# Editing a minibinder against eIF2B subunit beta

A tyrosine offered this site's most distinctive handhold: a ring to pack against and a backbone open to hydrogen bonding, beside a long helix of mixed hydrophobic and charged residues. The target was the beta subunit of translation initiation factor eIF2B, and the binder was a three-helix protein of 78 residues.

Target sequence: MLVDPACGDLPKCTEVIHELQDRVLEAIAEQKAEVEQSQELIAGQGVSKIHNDEVIMTCGMCPLVLAFLTKAAKQRKFHVFVAECAPKYDGHPMAKALCSAGIQTTLIQDSAVFPIMSRVNKVIIGTRTVVSNGGIKTFVGAASLASAAKFYSVPLYVCTPTYKFSLMGCEEISHESSTSIIPKGTKFPLSVNAALTKLDYVPPENVTSFITNNRGIAPSYVYRQLSELYHPASFDF

Starting binder: GSEDFEDNIEFLARIAKKILKEVPKVFKEHGSDDPKLIKEAIKMIESIVEEALNAVRKNRFSAIELLDLLKKLIKNNR

This is the structural model for those sequences.
Amino acid sequence: MLVDPACGDLPKCTEVIHELQDRVLEAIAEQKAEVEQSQELIAGQGVSKIHNDEVIMTCGMCPLVLAFLTKAAKQRKFHVFVAECAPKYDGHPMAKALCSAGIQTTLIQDSAVFPIMSRVNKVIIGTRTVVSNGGIKTFVGAASLASAAKFYSVPLYVCTPTYKFSLMGCEEISHESSTSIIPKGTKFPLSVNAALTKLDYVPPENVTSFITNNRGIAPSYVYRQLSELYHPASFDF
Amino acid sequence: GSEDFEDNIEFLARIAKKILKEVPKVFKEHGSDDPKLIKEAIKMIESIVEEALNAVRKNRFSAIELLDLLKKLIKNNR
Repeated sequence: MLVDPACGDLPKCTEVIHELQDRVLEAIAEQKAEVEQSQELIAGQGVSKIHNDEVIMTCGMCPLVLAFLTKAAKQRKFHVFVAECAPKYDGHPMAKALCSAGIQTTLIQDSAVFPIMSRVNKVIIGTRTVVSNGGIKTFVGAASLASAAKFYSVPLYVCTPTYKFSLMGCEEISHESSTSIIPKGTKFPLSVNAALTKLDYVPPENVTSFITNNRGIAPSYVYRQLSELYHPASFDF
Repeated sequence: GSEDFEDNIEFLARIAKKILKEVPKVFKEHGSDDPKLIKEAIKMIESIVEEALNAVRKNRFSAIELLDLLKKLIKNNR
């Protein structure tokens, strides 16, 4: 406890800044509680969303998707295809973790995503950001995965806590020159450019629904409600 | 890994936006519109976020660990 404010020595500007700091600490505490609770609530939905003998496809190493599938595997038997996601190969640690959790897992080349998608019942992926239009910025490989899912009418679900929802839009994906996509020992002309993307964008029309801590909405209805959440007069409450 | 670093940066950016939204709320509630004081408040928050960014470049953090770091940095600023 510092000087008693009733003594009148503290300037008014100091009081506003201290109130701001207290309010920020409260916001941080609220966010911390949301993170802890969200991860448990989302992972707990795995049993209700995945059925016996289903074929799931995923990409990237996402601890939340791993927890979701692991909880489902306690009561369900299913198969998971994991896209390897060259050149970082984030699918390798994901496939290893799924296998260690007792889940029947097949690691596939990125080029195999499209031909295998016809056998897939659900695509389940994580995200780094949900942008304001309902699209996502997520792991490399996800854009191709989502396109294949759309072609075969396979539903694509995104496991995400609501704190990843953003007001920002993102229509461009950054890239950088990188020789990491060139096989070791291969001679390559200096005039050929190599490019590497850091993140993929999946547009909202390619997302069936979000599996979040706050919403349990039928997949076919969620994208309509996202477009209508701006209208407080919506009659579907 | 590099994907962990990118996750930490995006999470921190979100928290920074949430925190910065408290500035106009607090100043409105106190009836203060002093532009120098508002600028000082924003600079304080940006300084704390920048310290957290430097830590993220050097270490891996879970979301919980990042929030605990931010809490510590704010308390040290008082």

Every structure and binding outcome here came from computational prediction, and none was measured.

In the starting model, the binder's Phe11 and Arg14 met that tyrosine, Tyr163. The binder's first helix continued along the target helix from Gln31 to Val16, its second reached target Cys13 and Leu20, and its third followed target Gln21 to Glu36.

## Trial 1: E6Y, E10Y, V26L, M44F

Engineered into the starting design, E6Y, E10Y, V26L and M44F roughly preserved predicted binding. In a shifted pose, the binder's Tyr10 reached target Ser166, Met168 and Tyr230, while Tyr6 found no steady partner. Binder Leu26 kept valine's contacts, and Phe44 exchanged target Leu20 for Ile17. Losses elsewhere, including binder Arg14's hydrogen bond to target Phe165, may have offset the gains. The edits were not kept.

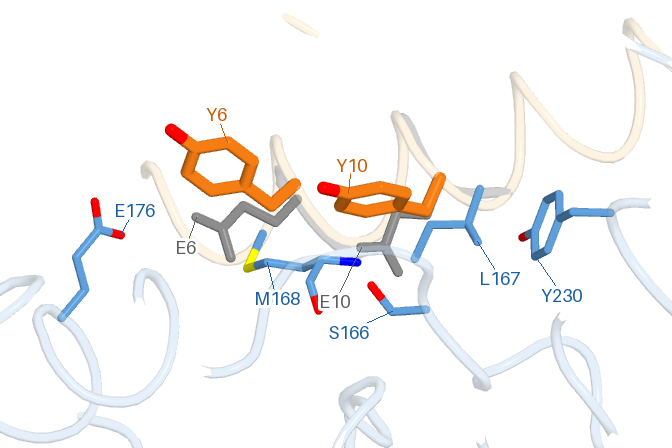
E10Y and E6Y with target Ser166, Met168 and Tyr230, the old binder laid onto the new pose, with old side chains gray, new ones orange and target residues blue. These views use one predicted model apiece and draw its polar contacts as dashes; the description keeps to bonds found in a majority of the models.

## Trial 2: E22G, A41H, I45V, L67T

Once E22G, A41H, I45V and L67T were in the sequence, predicted affinity was far lower. The binder could not be placed reliably. Its Glu22 had formed a salt bridge with target Arg23, and its Leu67 had rested on target Ile28, Gln31 and Lys32. Glycine and threonine offer less surface and favor helices less, which may have contributed.

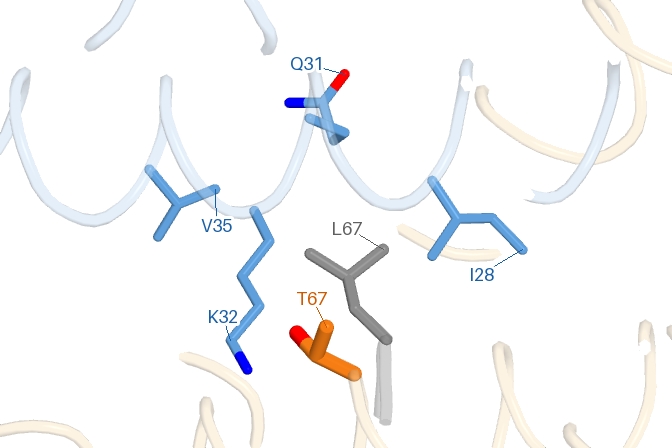
L67T with target Ile28, Gln31 and Lys32, the variant laid onto the earlier pose.

## Trial 3: R14N, K17L, F27E, A41F

The computed effect of R14N, K17L, F27E and A41F on binding was strongly unfavorable. Binder Arg14 had hydrogen-bonded to the backbone of target Tyr163, Lys164 and Phe165, but the shorter asparagine reached only Phe165. Binder Glu27 lost phenylalanine's hydrophobic contact with target Val16. These losses apparently outweighed new packing by the binder's Leu17 and Phe41.

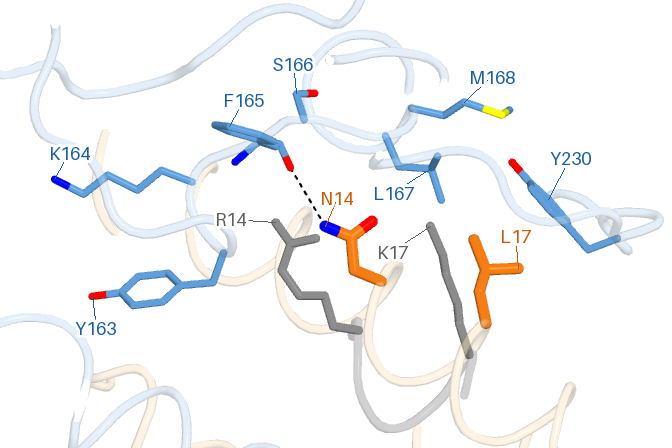
R14N and K17L with target Tyr163 through Met168 and Tyr230.

## Trial 4: D4I, E10D

Compared with the starting design, the binder carrying D4I and E10D showed a gain in predicted affinity. The edited residues did little to explain it: binder Ile4 had no steady partner, and Asp10 only grazed target Thr129 and Ser166. Elsewhere, binder Ala63 settled against target Val35 and Tyr163, while Asp7 lost its salt bridge to target Arg128. Both edits were carried forward.

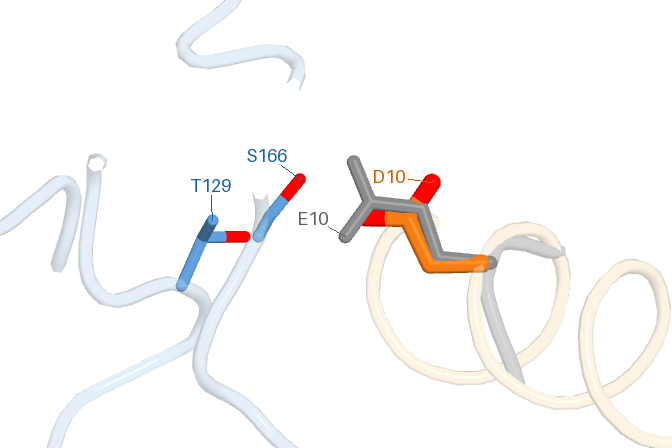
E10D with target Thr129 and Ser166, the old binder laid onto the new pose.

## Trial 5: I4Q, F27L, H30F, L37I

The sequence containing I4Q, F27L, H30F and L37I was predicted to bind about as tightly as the best design so far. Binder Leu27 only brushed target Val16, and Phe30 kept histidine's packing without its hydrogen bond to target Glu19. New contacts from binder Phe30 to target Lys12, and from binder Ile37 to target Cys7, may have compensated. None of the edits was retained.

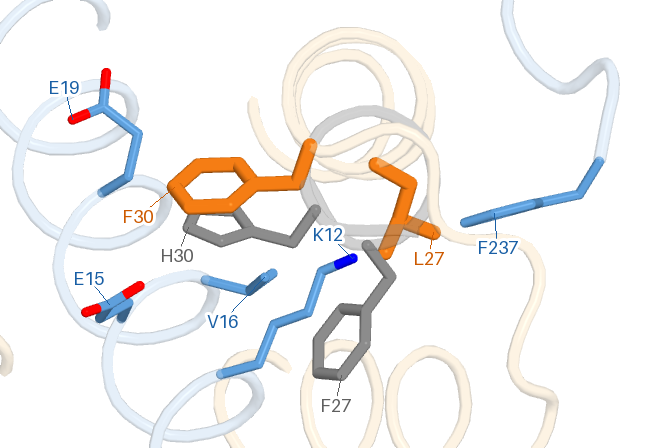
H30F and F27L with target Lys12, Glu15, Val16 and Glu19.

## Trial 6: F11L, I64V

Relative to the best design so far, the F11L and I64V variant was expected to bind worse. Both edits shrank hydrophobic side chains, and the pose moved. Binder Leu11 still met target Tyr163, but Val64, on the third helix, no longer reached target Val35. Binder Arg14 also lost its bond to the target's Phe165 backbone.

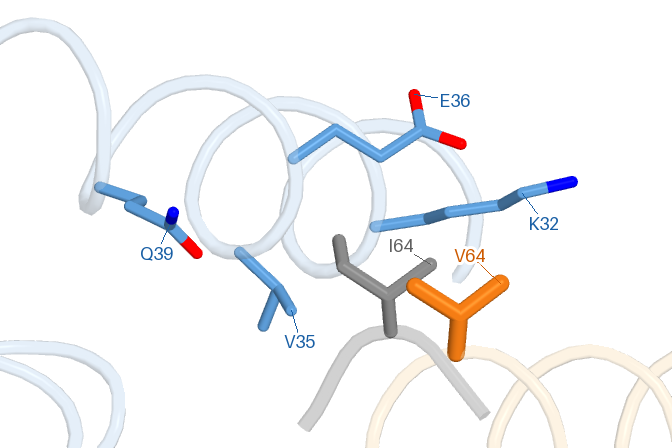
I64V with target Lys32, Val35 and Glu36.

## Trial 7: V26I, D68P

Engineered into the best design so far, V26I and D68P greatly loosened predicted binding. No dependable pose emerged. Isoleucine was a modest change opposite target Leu20, whereas proline removed the charge that had paired with target Lys32. Lacking a backbone amide hydrogen, proline may also have disrupted the binder's third helix, although neither edit was tested alone.

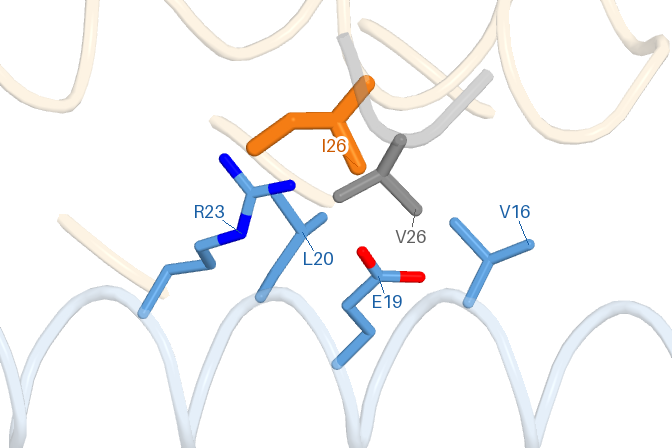
V26I with target Glu19, Leu20 and Arg23.

## Trial 8: E22D, F27Y

With E22D and F27Y in the sequence, computed affinity was lower. Binder Asp22 kept glutamate's charge but lost the salt bridge to target Arg23, plausibly because it was one carbon shorter. Binder Tyr27 still lay against target Val16, bringing a hydroxyl into a hydrophobic region. The pose shifted, and binder Ile19 left target Ile28.

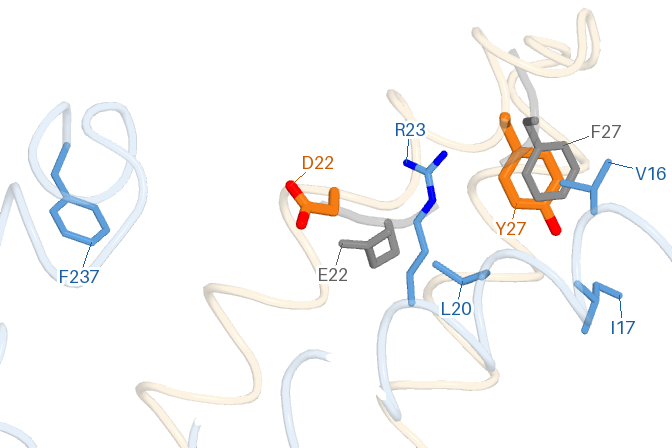
F27Y and E22D with target Val16, Leu20 and Arg23.

## Trial 9: E3Q, E22L, H30M, I64L

The predicted effect of E3Q, E22L, H30M and I64L on binding was favorable. Binder Leu22 traded the salt bridge with target Arg23 for hydrophobic packing against target Val24 and Phe237. The binder's Met30 and Leu64 kept their predecessors' packing partners, and its Gln3 made no lasting contact.

As the pose shifted, binder Glu6, Asp7 and Asp10 settled against target Lys164, Arg128 and Ser166, respectively. Covering more nonpolar surface may have repaid the lost ion pair, but no single edit could be credited. All four were carried forward.

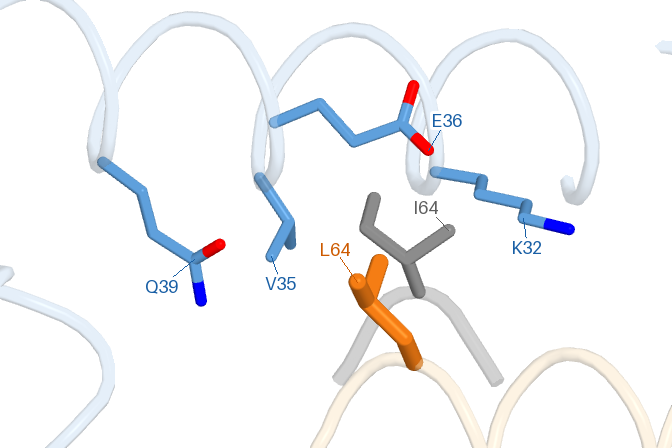
I64L with target Lys32, Val35 and Glu36.

## Trial 10: K17Y, F27Q, M30F, L64F

Compared with the best design so far, the binder carrying K17Y, F27Q, M30F and L64F showed a large loss of predicted affinity. Both new phenylalanines preserved the existing contacts. However, binder Tyr17 lost target Phe235, as did binder Arg14 and Lys18, and the polar Gln27 lost target Val16. Poorer packing at two places along the binder's first helix was a plausible cause.

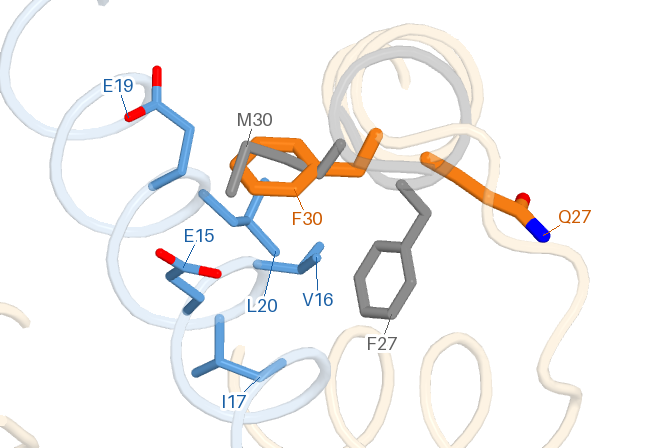
M30F and F27Q with target Glu15, Val16 and Glu19.

## Trial 11: F11H, R14E, I19L, L70M

The sequence containing F11H, R14E, I19L and L70M bound far more loosely in the model. Binder Arg14 had hydrogen-bonded to target Tyr230 and the backbone of Tyr163 and Phe165. Glutamate, unable to donate such bonds, made no steady contact in the shifted pose. Binder His11 bonded to target Gln31 but lost Val35, while binder positions 19 and 70 changed little, suggesting that the trouble lay around target Tyr163.

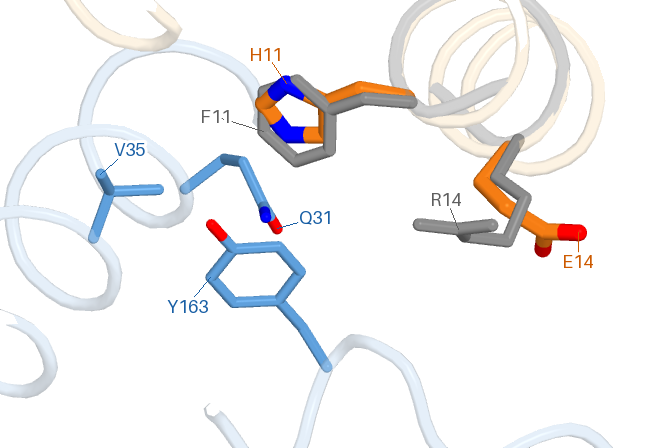
R14E and F11H with target Gln31, Val35 and Tyr163, the old binder laid onto the new pose.

## Trial 12: S2G, F5W, L64D, N77Q

Relative to the best design so far, the S2G, F5W, L64D and N77Q variant was expected to bind much worse. Binder Asp64 formed a salt bridge with target Lys32, but gave up leucine's packing and sat near the like-charged target Glu36. Binder Trp5 lost target Phe139, and Gln77 lost a backbone hydrogen bond with target Gln21. The new ion pair apparently could not cover these costs.

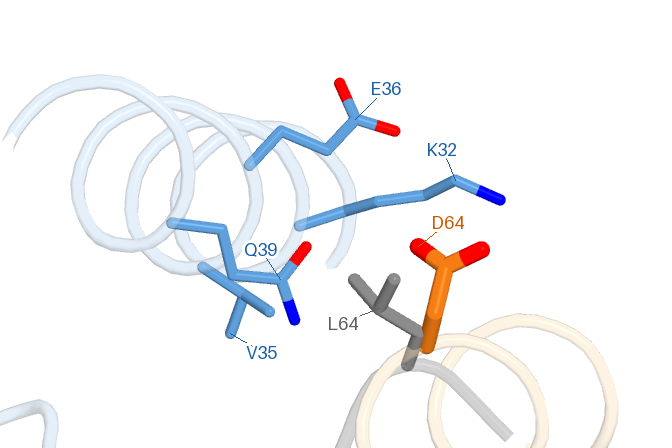
L64D with target Lys32, Val35 and Glu36.

## Trial 13: F5L, K21R, M30G, L67F

Built into the best design so far, F5L, K21R, M30G and L67F sharply weakened predicted binding. No trustworthy pose was available to explain why. All four original residues had touched the target, including binder Lys21, which paired with target Asp236. Glycine removed the side chain covering target Val16, and phenylalanine may have crowded target Ile28.

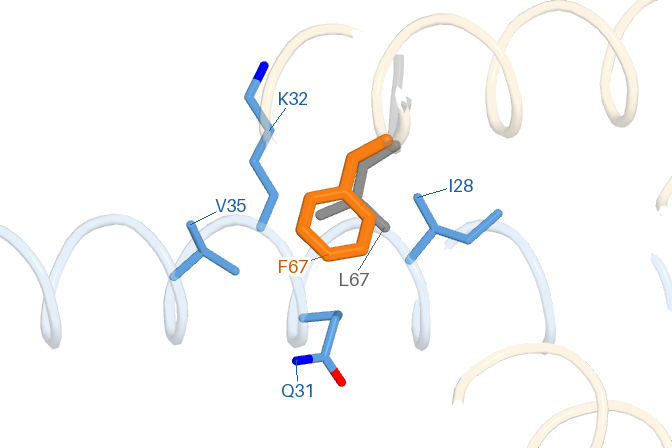
L67F with target Ile28, Gln31 and Lys32, the variant laid onto the earlier pose.

## Trial 14: R60W, L67S, K71I, N77Q

Once R60W, L67S, K71I and N77Q were in place, modelled affinity was lower. Binder Trp60 removed a positive charge near target Arg128, and Ile71 added packing against target Ile28. Yet binder Ser67 retained only target Lys32, Gln77 lost target Gln21, and the pose moved. The lost contacts seemed to matter more than the relieved repulsion.

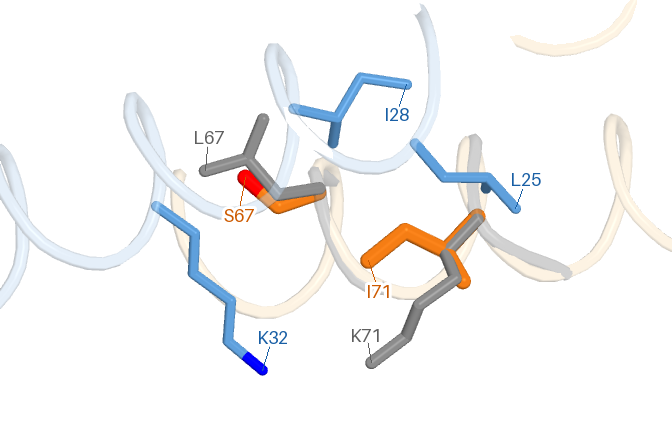
L67S and K71I with target Leu25, Ile28 and Lys32, the old binder laid onto the new pose.

## Trial 15: K17E, I45T, L64M, L67A

The computed effect of K17E, I45T, L64M and L67A on binding was roughly neutral. Binder Met64 and Ala67 touched only target Lys32, and Glu17 lost target Phe235. The shifted pose may have compensated, bringing binder Gln3 against target Cys62 and Pro63 and pairing binder Asp7 with target Lys164. Leu67 was thus replaceable in this setting, but the edits were not kept.

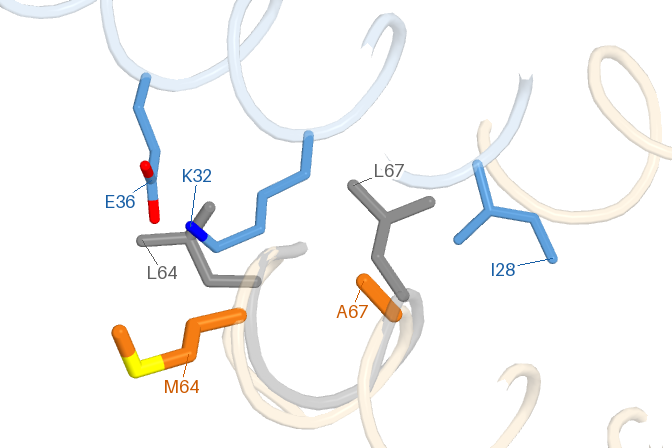
L64M and L67A with target Ile28, Lys32 and Glu36, the old binder laid onto the new pose.

## Trial 16: M30A, M44A

Against the best design so far, the binder carrying M30A and M44A showed a loss of predicted affinity. Binder Met30 had covered target Glu15, Val16 and Glu19, and Met44 had met target Ile17. The alanines left only a glancing contact with Val16, suggesting that one or both positions needed a longer side chain.

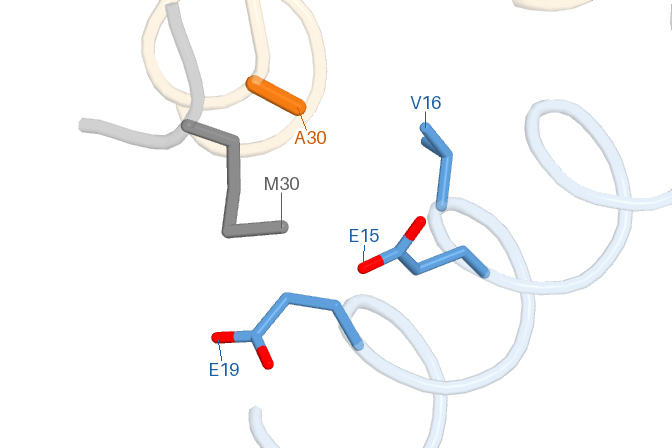
M30A with target Glu15, Val16 and Glu19.

## Trial 17: G1S, L37I

The sequence containing G1S and L37I was predicted to bind more loosely. Binder Ser1 made no steady contact, while Ile37 kept target Cys13 and added Cys7. Binder Lys17 lost target Phe235, but other packing appeared, so the contacts gave no clear explanation.

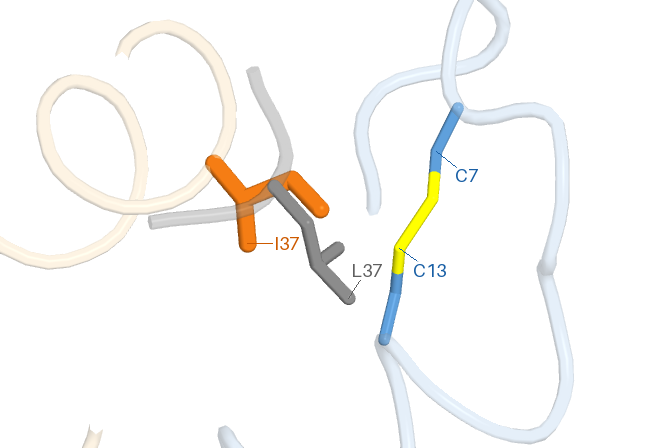
L37I with target Cys7 and Cys13.

## What this target wanted from a binder

The best design overall came from trial 9 and carried E3Q, D4I, E10D, E22L, H30M and I64L. Its predicted binding was far better than the starting design's, and its interface was modelled with confidence.

Final binder: GSQIFEDNIDFLARIAKKILKLVPKVFKEMGSDDPKLIKEAIKMIESIVEEALNAVRKNRFSALELLDLLKKLIKNNR

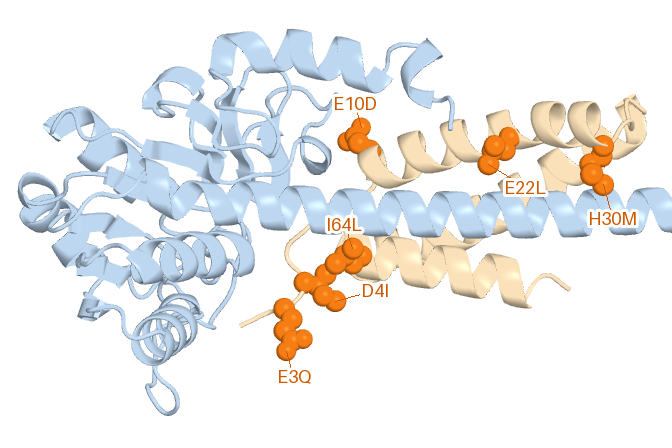
The final complex, with the target pale blue, the binder pale orange and side chains that differ from the start as orange spheres.

Because edits came in groups, preferences at single positions remained inferences. Around target Tyr163, the predictions favored an aromatic ring at binder position 11 and arginine's long hydrogen-bonding reach at 14. Farther along the binder's first helix, they favored leucine at 22 against target Val24 and Phe237, and sizeable nonpolar residues at 27 and 30 over target Val16. On the binder's third helix, leucines at 64 and 67 suited the target surface from Ile28 to Glu36, although methionine and alanine were tolerated there in a shifted pose.

The predictions disfavored designs that replaced binder Arg14, made position 27 more polar, cut position 30 down to alanine or glycine, placed an acid beside target Glu36, or put glycine or proline into a contacting helix.